Binder variants against a STAS domain-containing protein

The target is a STAS domain-containing protein from Colwelliaceae.

Target sequence: MIKFPNDLTIAQVDEYRALIIPLIDDQDVITIDDSELTRIDTIGVQFILAVVTYITAQGKEIKWQSKSSVLKESIQKLGISDAILLQYIMD

Starting minibinder sequence: SNNMTPEERAKKLRELYRRQVRAQAKALKILEQELEDKSPEEREEILKKAIEFFQKSLDELKEKEKQ

Structure prediction before any mutation:
């Protein structure tokens, strides 16, 4: 399971990426939990997009029911139109 | 996965790569606006870190295409 931290900004993304890549590589179904995510910047949104893209590129399943209002607001504000990411956010 | 030929998989990976490049370009533009109140030195360091991070994401997609 990938659980996003309270803060996901340029200061956190490199370290957090290093933690989650092995988790993604070792599993066929990836569960994402964004319930604690309360602060995010543009780099944090791009990190989430990159994570979703990396999982999808491997043909793996994502289980994610997004609960973070700050993430949903940031995606809308930034004009993110990526259909792969939006399927999990805009339900 | 069993339903996808090697050619179809490669085409999808190239599409995912192009989508990532476009999203990264938009993100850099927005980041530059967010850094307007930073010193030139801080802006350069933050932008360098962001670009390095973005390149790692693209490199990982390229590695999946090769395999």
């Amino acid at each position: 399971m990938i659980k996003f931290p309270n803060d996901l900004t340029i200061a956190q993304v490199d370290e957090y990426r290093a933690l989650i890549i092995p988790l993604i590589d070792d599993q066929d179904v990836i569960t994402i939990d964004d319930s604690e995510l309360t602060r995010i910047d543009t780099i944090g949104v791009q990190f989430i997009l990159a994570v979703v893209t990396y999982i999808t590129a491997q043909g793996k399943e994502i289980k994610w029911q997004s609960k973070s209002s700050v993430l949903k607001e940031s995606i809308q504000k930034l004009g993110i139109s990526d259909a792969i990411l939006l399927q999990y956010i805009m339900d | 996965s069993n339903n996808m030929t090697p050619e179809e998989r490669a085409k999808k990976l190239r599409e995912l790569y192009r989508r990532q490049v476009r999203a990264q370009a938009k993100a850099l533009k927005i980041l530059e606006q967010e850094l307007e109140d930073k010193s030139p030195e801080e802006r350069e360091e933050i932008l360098k870190k962001a670009i390095e991070f973005f390149q790692k994401s693209l490199d990982e997609l390229k590695e999946k295409e090769k395999q």

All structures and binding outcomes here are computed predictions, and none has been measured.

1. The first variant mutates binder serine 57, which only grazes target Arg17 and Ala50 from helix 2, to tyrosine. Think of it as a large downgrade to predicted binding. The model finds no reliable placement for the binder, possibly because the ring lacks room among its present neighbours. The starting design remains the running best.

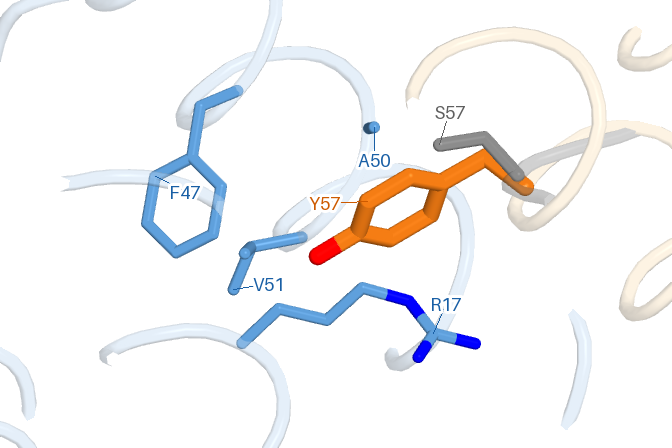
Binder serine 57 (gray) to tyrosine (orange), with target Arg17, Phe47, Ala50 and Val51 in blue. Each close-up shows one of several predicted models, with close polar atoms joined by dashes; some don't hold up in repeat predictions, and the text doesn't count them.

2. Binder lysine 12, on helix 1 and in light contact with target Thr56, becomes asparagine. With the running best as the baseline, this lowers predicted affinity. Asn12 brushes target Ala57 instead, and such faint contacts do not explain the loss.

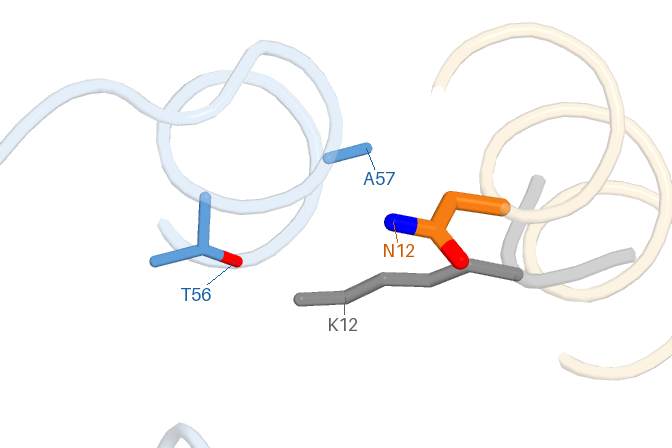
Lysine 12 to asparagine, with target Thr56 and Ala57.

3. Binder leucine 31, which rests against target Ile43 from helix 1, becomes glutamate. The swap is expected to leave a much weaker binder. No dependable complex emerges, and the likely cost is putting a carboxylate against a hydrophobic side chain that cannot compensate for the water it sheds.

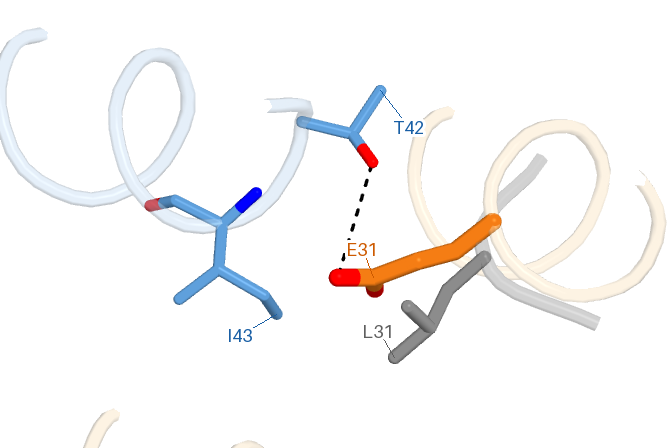
Leucine 31 to glutamate, with target Thr42 and Ile43.

4. Binder glutamate 60, on helix 2, becomes aspartate. The glutamate lies against target Arg17 and Tyr54 and forms a salt bridge with the arginine. Swapped into the running best, the mutation greatly boosts modelled binding and is carried forward. Asp60 keeps the bridge and the Tyr54 contact, while binder Lys56 loses a backbone hydrogen bond to Arg17. The shorter acid may fit more comfortably, but the contacts do not account for so large a gain.

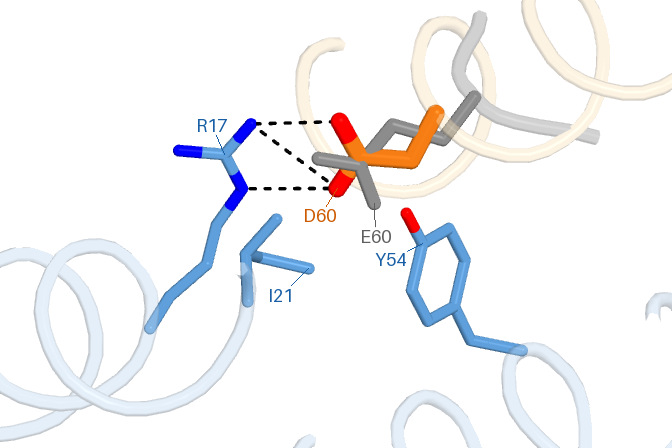
Glutamate 60 to aspartate, with target Arg17, Ile21 and Tyr54.

5. Binder arginine 19, which leans on target Ile84 from helix 1, becomes isoleucine. This is best read as neutral for predicted binding, and it is not kept. Ile19 meets Asp82 in a target loop, and binder Gln20 gains a hydrogen bond to target Gln46 and packing against Thr53. These gains may simply offset the lost contact.

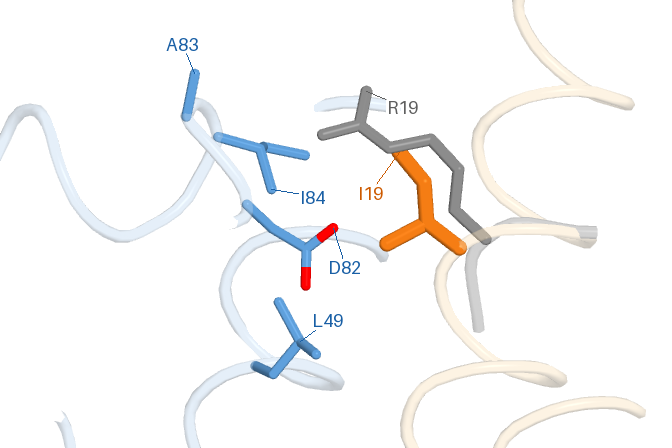
Arginine 19 to isoleucine, with target Leu49, Asp82, Ala83 and Ile84.

6. The same binder arginine 19, still against target Ile84, becomes lysine. Relative to the running best, computed affinity stays near baseline, so arginine remains. Lys19 finds no lasting partner, and binder Gln20 loses its hydrogen bond to target Thr53. Neither that bond nor the Ile84 contact appears to contribute much.

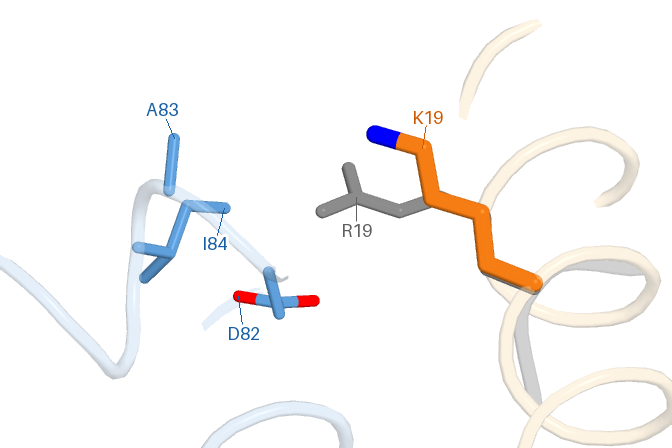
Arginine 19 to lysine, with target Asp82, Ala83 and Ile84.

7. Binder leucine 61, seated against target Thr53 from helix 2, becomes threonine. Swapping it in leaves a far weaker predicted binder, which cannot be placed with confidence. Threonine is shorter, more polar and less suited to a helix, so it may undermine both the packing and the helix that presents it.

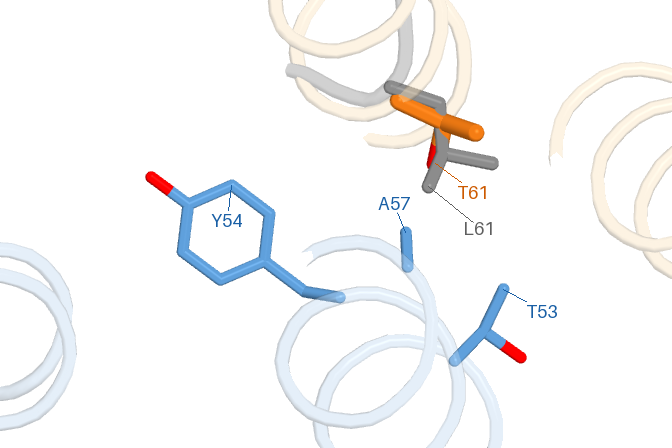
Leucine 61 to threonine, with target Thr53, Tyr54 and Ala57.

8. This variant mutates binder leucine 13 to glutamate, leucine 31 to isoleucine and aspartate 60 to serine. The leucines contact target Ala57 and Ile43 respectively, while the aspartate pairs with Arg17 and touches Tyr54. Introduced together, the mutations severely impair modelled binding. Glu13 scarcely reaches Ala57, Ile31 contacts target Thr42 and Ile43, and Ser60 keeps Tyr54 but trades the salt bridge for a hydrogen bond. Binder Ala50 also loses Ile43. Poorer hydrophobic packing may contribute, although no single mutation can be blamed.

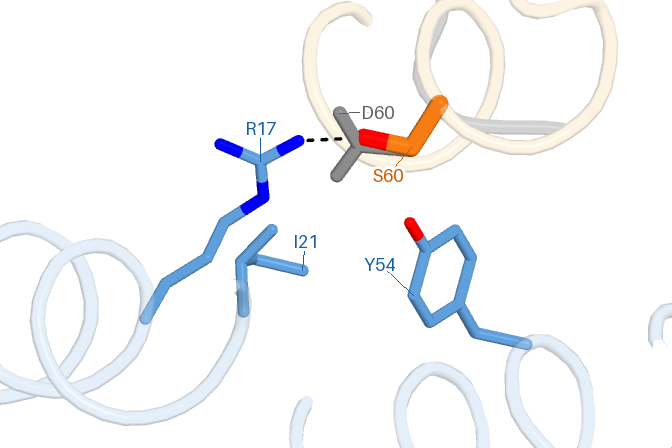
Aspartate 60 to serine, with target Arg17, Ile21 and Tyr54.

9. Binder glutamine 20, on helix 1, becomes lysine. The glutamine sits against target Ala50 and hydrogen bonds to Thr53. Count this as a major downgrade to expected binding. The binder has no trustworthy pose, perhaps because a positive charge is poorly accommodated against this uncharged stretch of target helix.

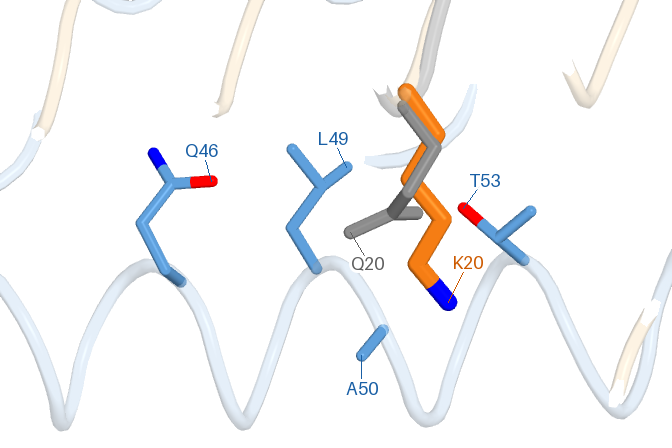
Glutamine 20 to lysine, with target Gln46, Leu49, Ala50 and Thr53.

10. Binder leucine 16 goes to phenylalanine, alanine 50 to glycine and lysine 56 to phenylalanine. On the target, the leucine covers Thr53, Thr56 and Ala57, the alanine meets Ile43, and the lysine pairs with Asp14 while lying along Arg17. Against the running best, the combination sharply lowers predicted affinity. With no reliable complex, the cause stays open: crowding at 16, a helix loosened by glycine and a lost salt bridge are all plausible.

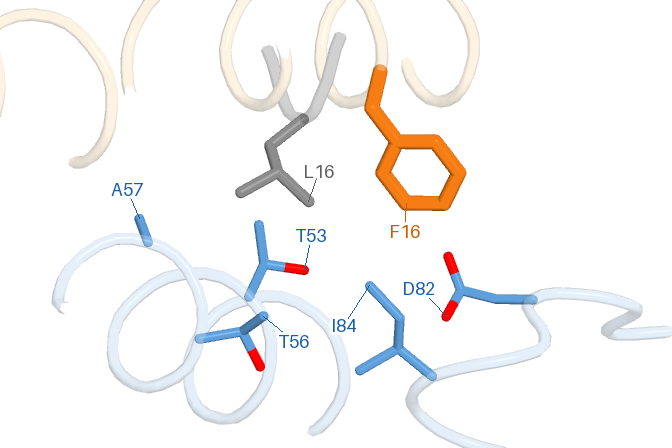
Leucine 16 to phenylalanine, laid onto the earlier design's pose, with target Thr53, Thr56, Ala57, Asp82 and Ile84.

11. Binder leucine 16 goes to alanine, isoleucine 30 to alanine and phenylalanine 54 to methionine. On the target, the leucine covers Thr53, Thr56 and Ala57, the isoleucine meets Thr42 and Leu78, and the phenylalanine meets Ile43 and Gln46. Swapping in all three gives a stronger predicted binder, the new running best. Each replacement touches the target only lightly, but binder Ala27, Phe53 and Lys56 gain packing against target Gln46, Ile43 and Asp14 respectively. Less bulk may let the helices settle differently, though the credit belongs to the set.

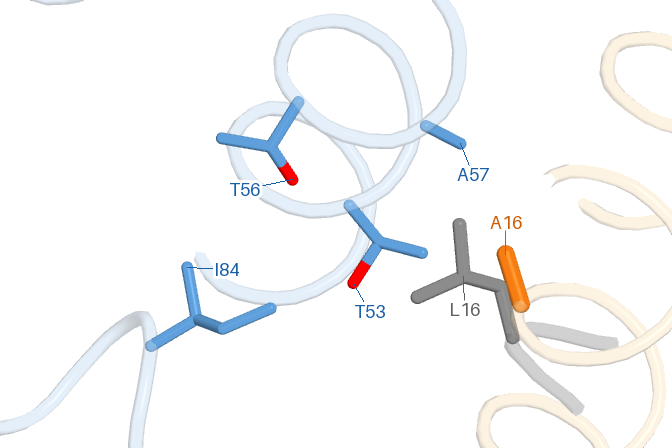
Leucine 16 to alanine, with target Thr53, Thr56, Ala57 and Ile84.

12. Binder glutamine 20, which contacts target Ala50, becomes glycine. Placed in the running best, the mutation impairs computed binding. Gly20 holds no consistent contact, although binder Met54 settles against target Gln46. Removing the side chain probably leaves a gap and makes helix 1 more flexible.

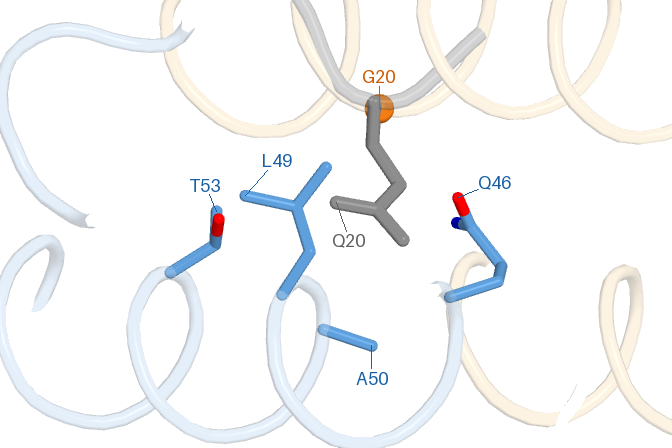
Glutamine 20 to glycine, with target Gln46, Leu49, Ala50 and Thr53.

13. On helix 1, binder lysine 12 goes to threonine, leucine 13 to valine and glutamate 34 to lysine. The lysine grazes target Ala57, the leucine presses against it, and the glutamate hydrogen bonds to target Thr42. Think of the set as neutral for predicted binding; it is not kept. Thr12 and Val13 both contact Ala57, and Lys34 still bonds to Thr42. A hydroxyl can donate or accept a hydrogen bond, which may explain why that contact survives the charge reversal.

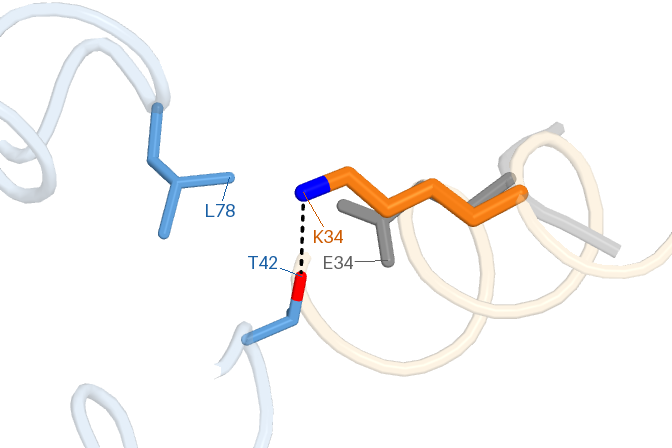
Glutamate 34 to lysine, with target Thr42 and Leu78.

14. Binder aspartate 60, paired with target Arg17 and touching Tyr54, becomes leucine. With the running best as the baseline, expected affinity is about level, and aspartate stays. Leu60 nestles against target Ile21 and Tyr54, while binder Phe53 (through a backbone bond) and Ser57 hydrogen bond to Arg17. These contacts may compensate for losing both the Arg17 salt bridge and the one from binder Lys56 to target Asp14.

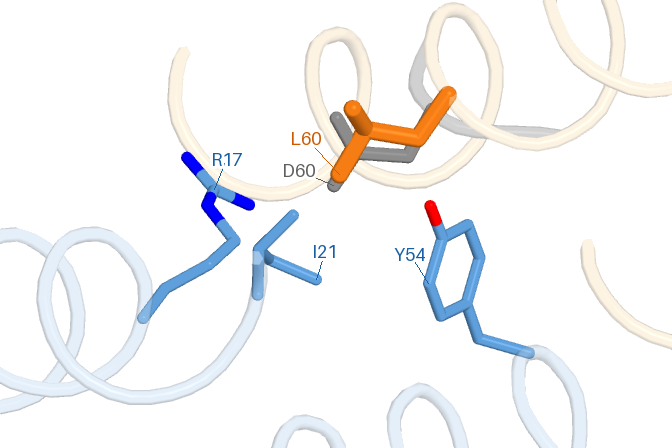
Aspartate 60 to leucine, with target Arg17, Ile21 and Tyr54.

15. Binder glutamine 24, which just reaches target Gln46 from helix 1, becomes alanine. The swap is predicted to leave an about equally good binder and is not carried forward. Ala24 skims the same residue, suggesting that the amide adds little.

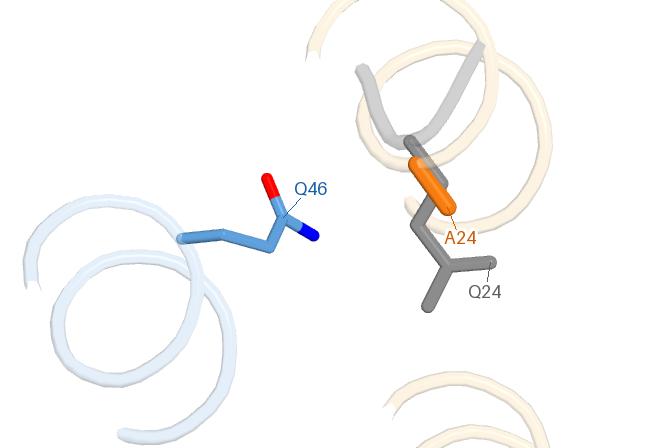
Glutamine 24 to alanine, with target Gln46.

16. Binder leucine 13 goes to isoleucine, phenylalanine 53 to leucine and methionine 54 to arginine. On the target, the leucine contacts Ala57, the phenylalanine spans Val13, Asp14, Arg17, Ile43 and Phe47, and the methionine brushes Ile43 and Gln46. Swapped into the running best, the mutations greatly impair modelled binding. Ile13 keeps Ala57, Leu53 contacts only Gln46 and Phe47, and Arg54 hardly touches Gln46. Losing the broad ring or adding charge beside a hydrophobic patch could be responsible, but the variant does not separate them.

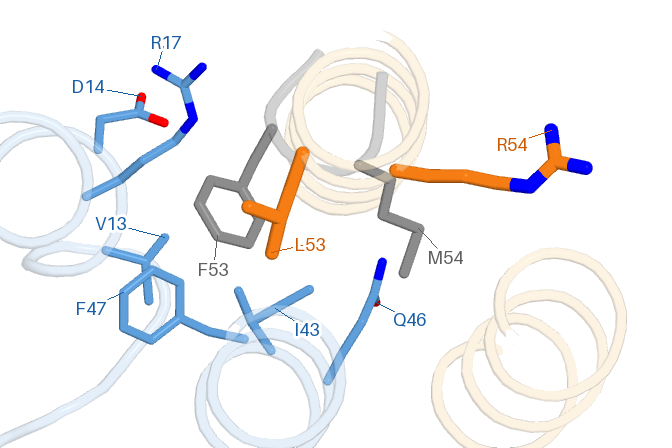
Phenylalanine 53 to leucine and methionine 54 to arginine, with target Val13, Asp14, Arg17, Ile43, Gln46 and Phe47.

17. Binder serine 57, now grazing only target Ala50, again becomes tyrosine. Here it is an upgrade to predicted binding and joins the running best. Tyr57 lies against target Arg17, Gln46, Phe47 and Ala50, while binder Phe53 gives up target Arg17, Ile43 and Phe47 and gains Ile10. The contrast with variant 1 suggests that the intervening mutations make room for the ring. Binder Met54, one helical turn away, is a plausible contributor, but no variant isolates it.

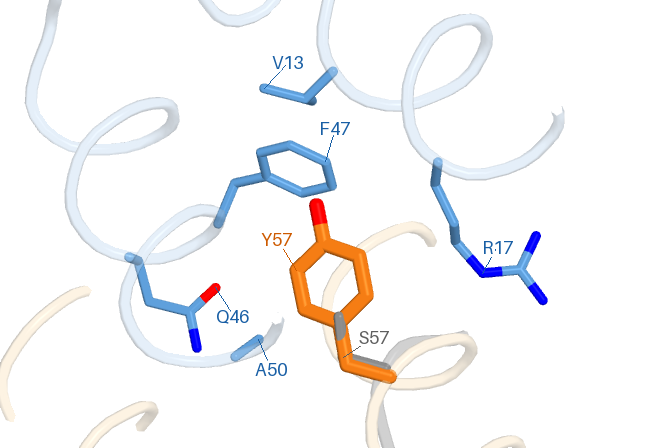
Serine 57 to tyrosine, with target Val13, Arg17, Gln46, Phe47 and Ala50.

18. Binder glutamine 20, still against target Ala50, becomes tyrosine. Compared with the running best, this lowers computed affinity steeply. The model settles on no convincing pose, perhaps because the rigid ring is too bulky for the space glutamine fills.

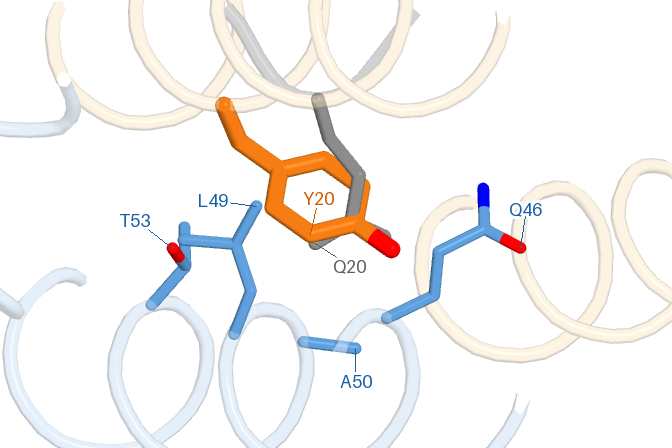
Glutamine 20 to tyrosine, with target Gln46, Leu49, Ala50 and Thr53.

19. Binder lysine 64, near the end of helix 2, becomes arginine. The lysine forms a salt bridge with target Asp25 and lies along Tyr54 and Gln58. Swapping in arginine leaves a binder of similar predicted strength, so lysine stays. Arg64 makes the same contacts, suggesting that either long, positive side chain serves.

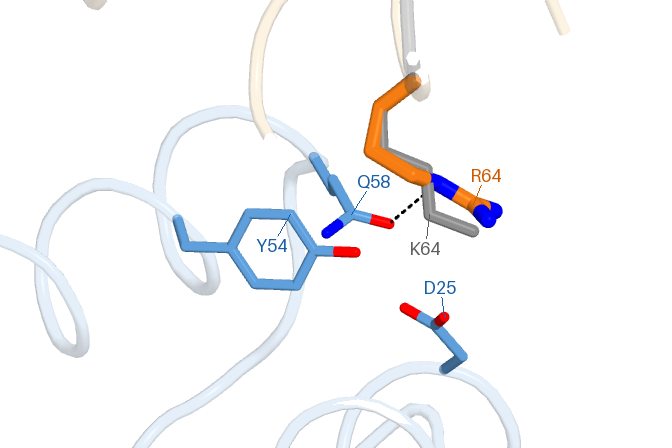
Lysine 64 to arginine, with target Asp25, Tyr54 and Gln58.

The overall best is variant 17, predicted to bind far better than the start and modelled with a confident interface. It carries leucine 16 to alanine, isoleucine 30 to alanine, phenylalanine 54 to methionine, serine 57 to tyrosine and glutamate 60 to aspartate.

Final sequence: SNNMTPEERAKKLREAYRRQVRAQAKALKALEQELEDKSPEEREEILKKAIEFMQKYLDDLKEKEKQ

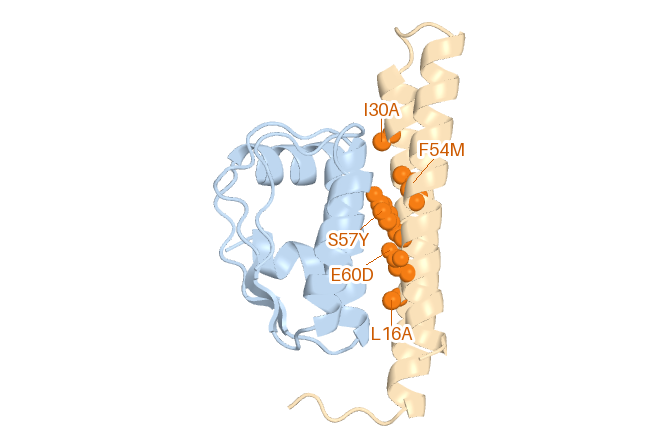
The final complex, with the target pale blue, the binder pale orange and the side chains that differ from the start as orange spheres.

The predictions favor an aromatic centre on binder helix 2, with Phe53 against target Ile10, Val13 and Asp14, and Tyr57 against target Arg17, Gln46, Phe47 and Ala50. The tyrosine depends on its surroundings, helping alongside binder Ala16, Ala30, Met54 and Asp60 but hurting in the starting design. Further along, binder position 60 does better with aspartate than glutamate opposite target Arg17, though leucine serves about as well as aspartate. Position 61 favors leucine over threonine, and position 64 takes lysine or arginine opposite target Asp25.

On binder helix 1, the predictions favor glutamine at 20 against target Ala50 and hydrophobic leucine at 31 against target Ile43, while positions 19 and 24 tolerate the substitutions tried. They disfavor lysine, glycine or tyrosine at 20, glutamate at 31 and asparagine at 12. Glutamate at 13, leucine at 53 and arginine at 54 also warrant caution, although each appears only in combination with other mutations.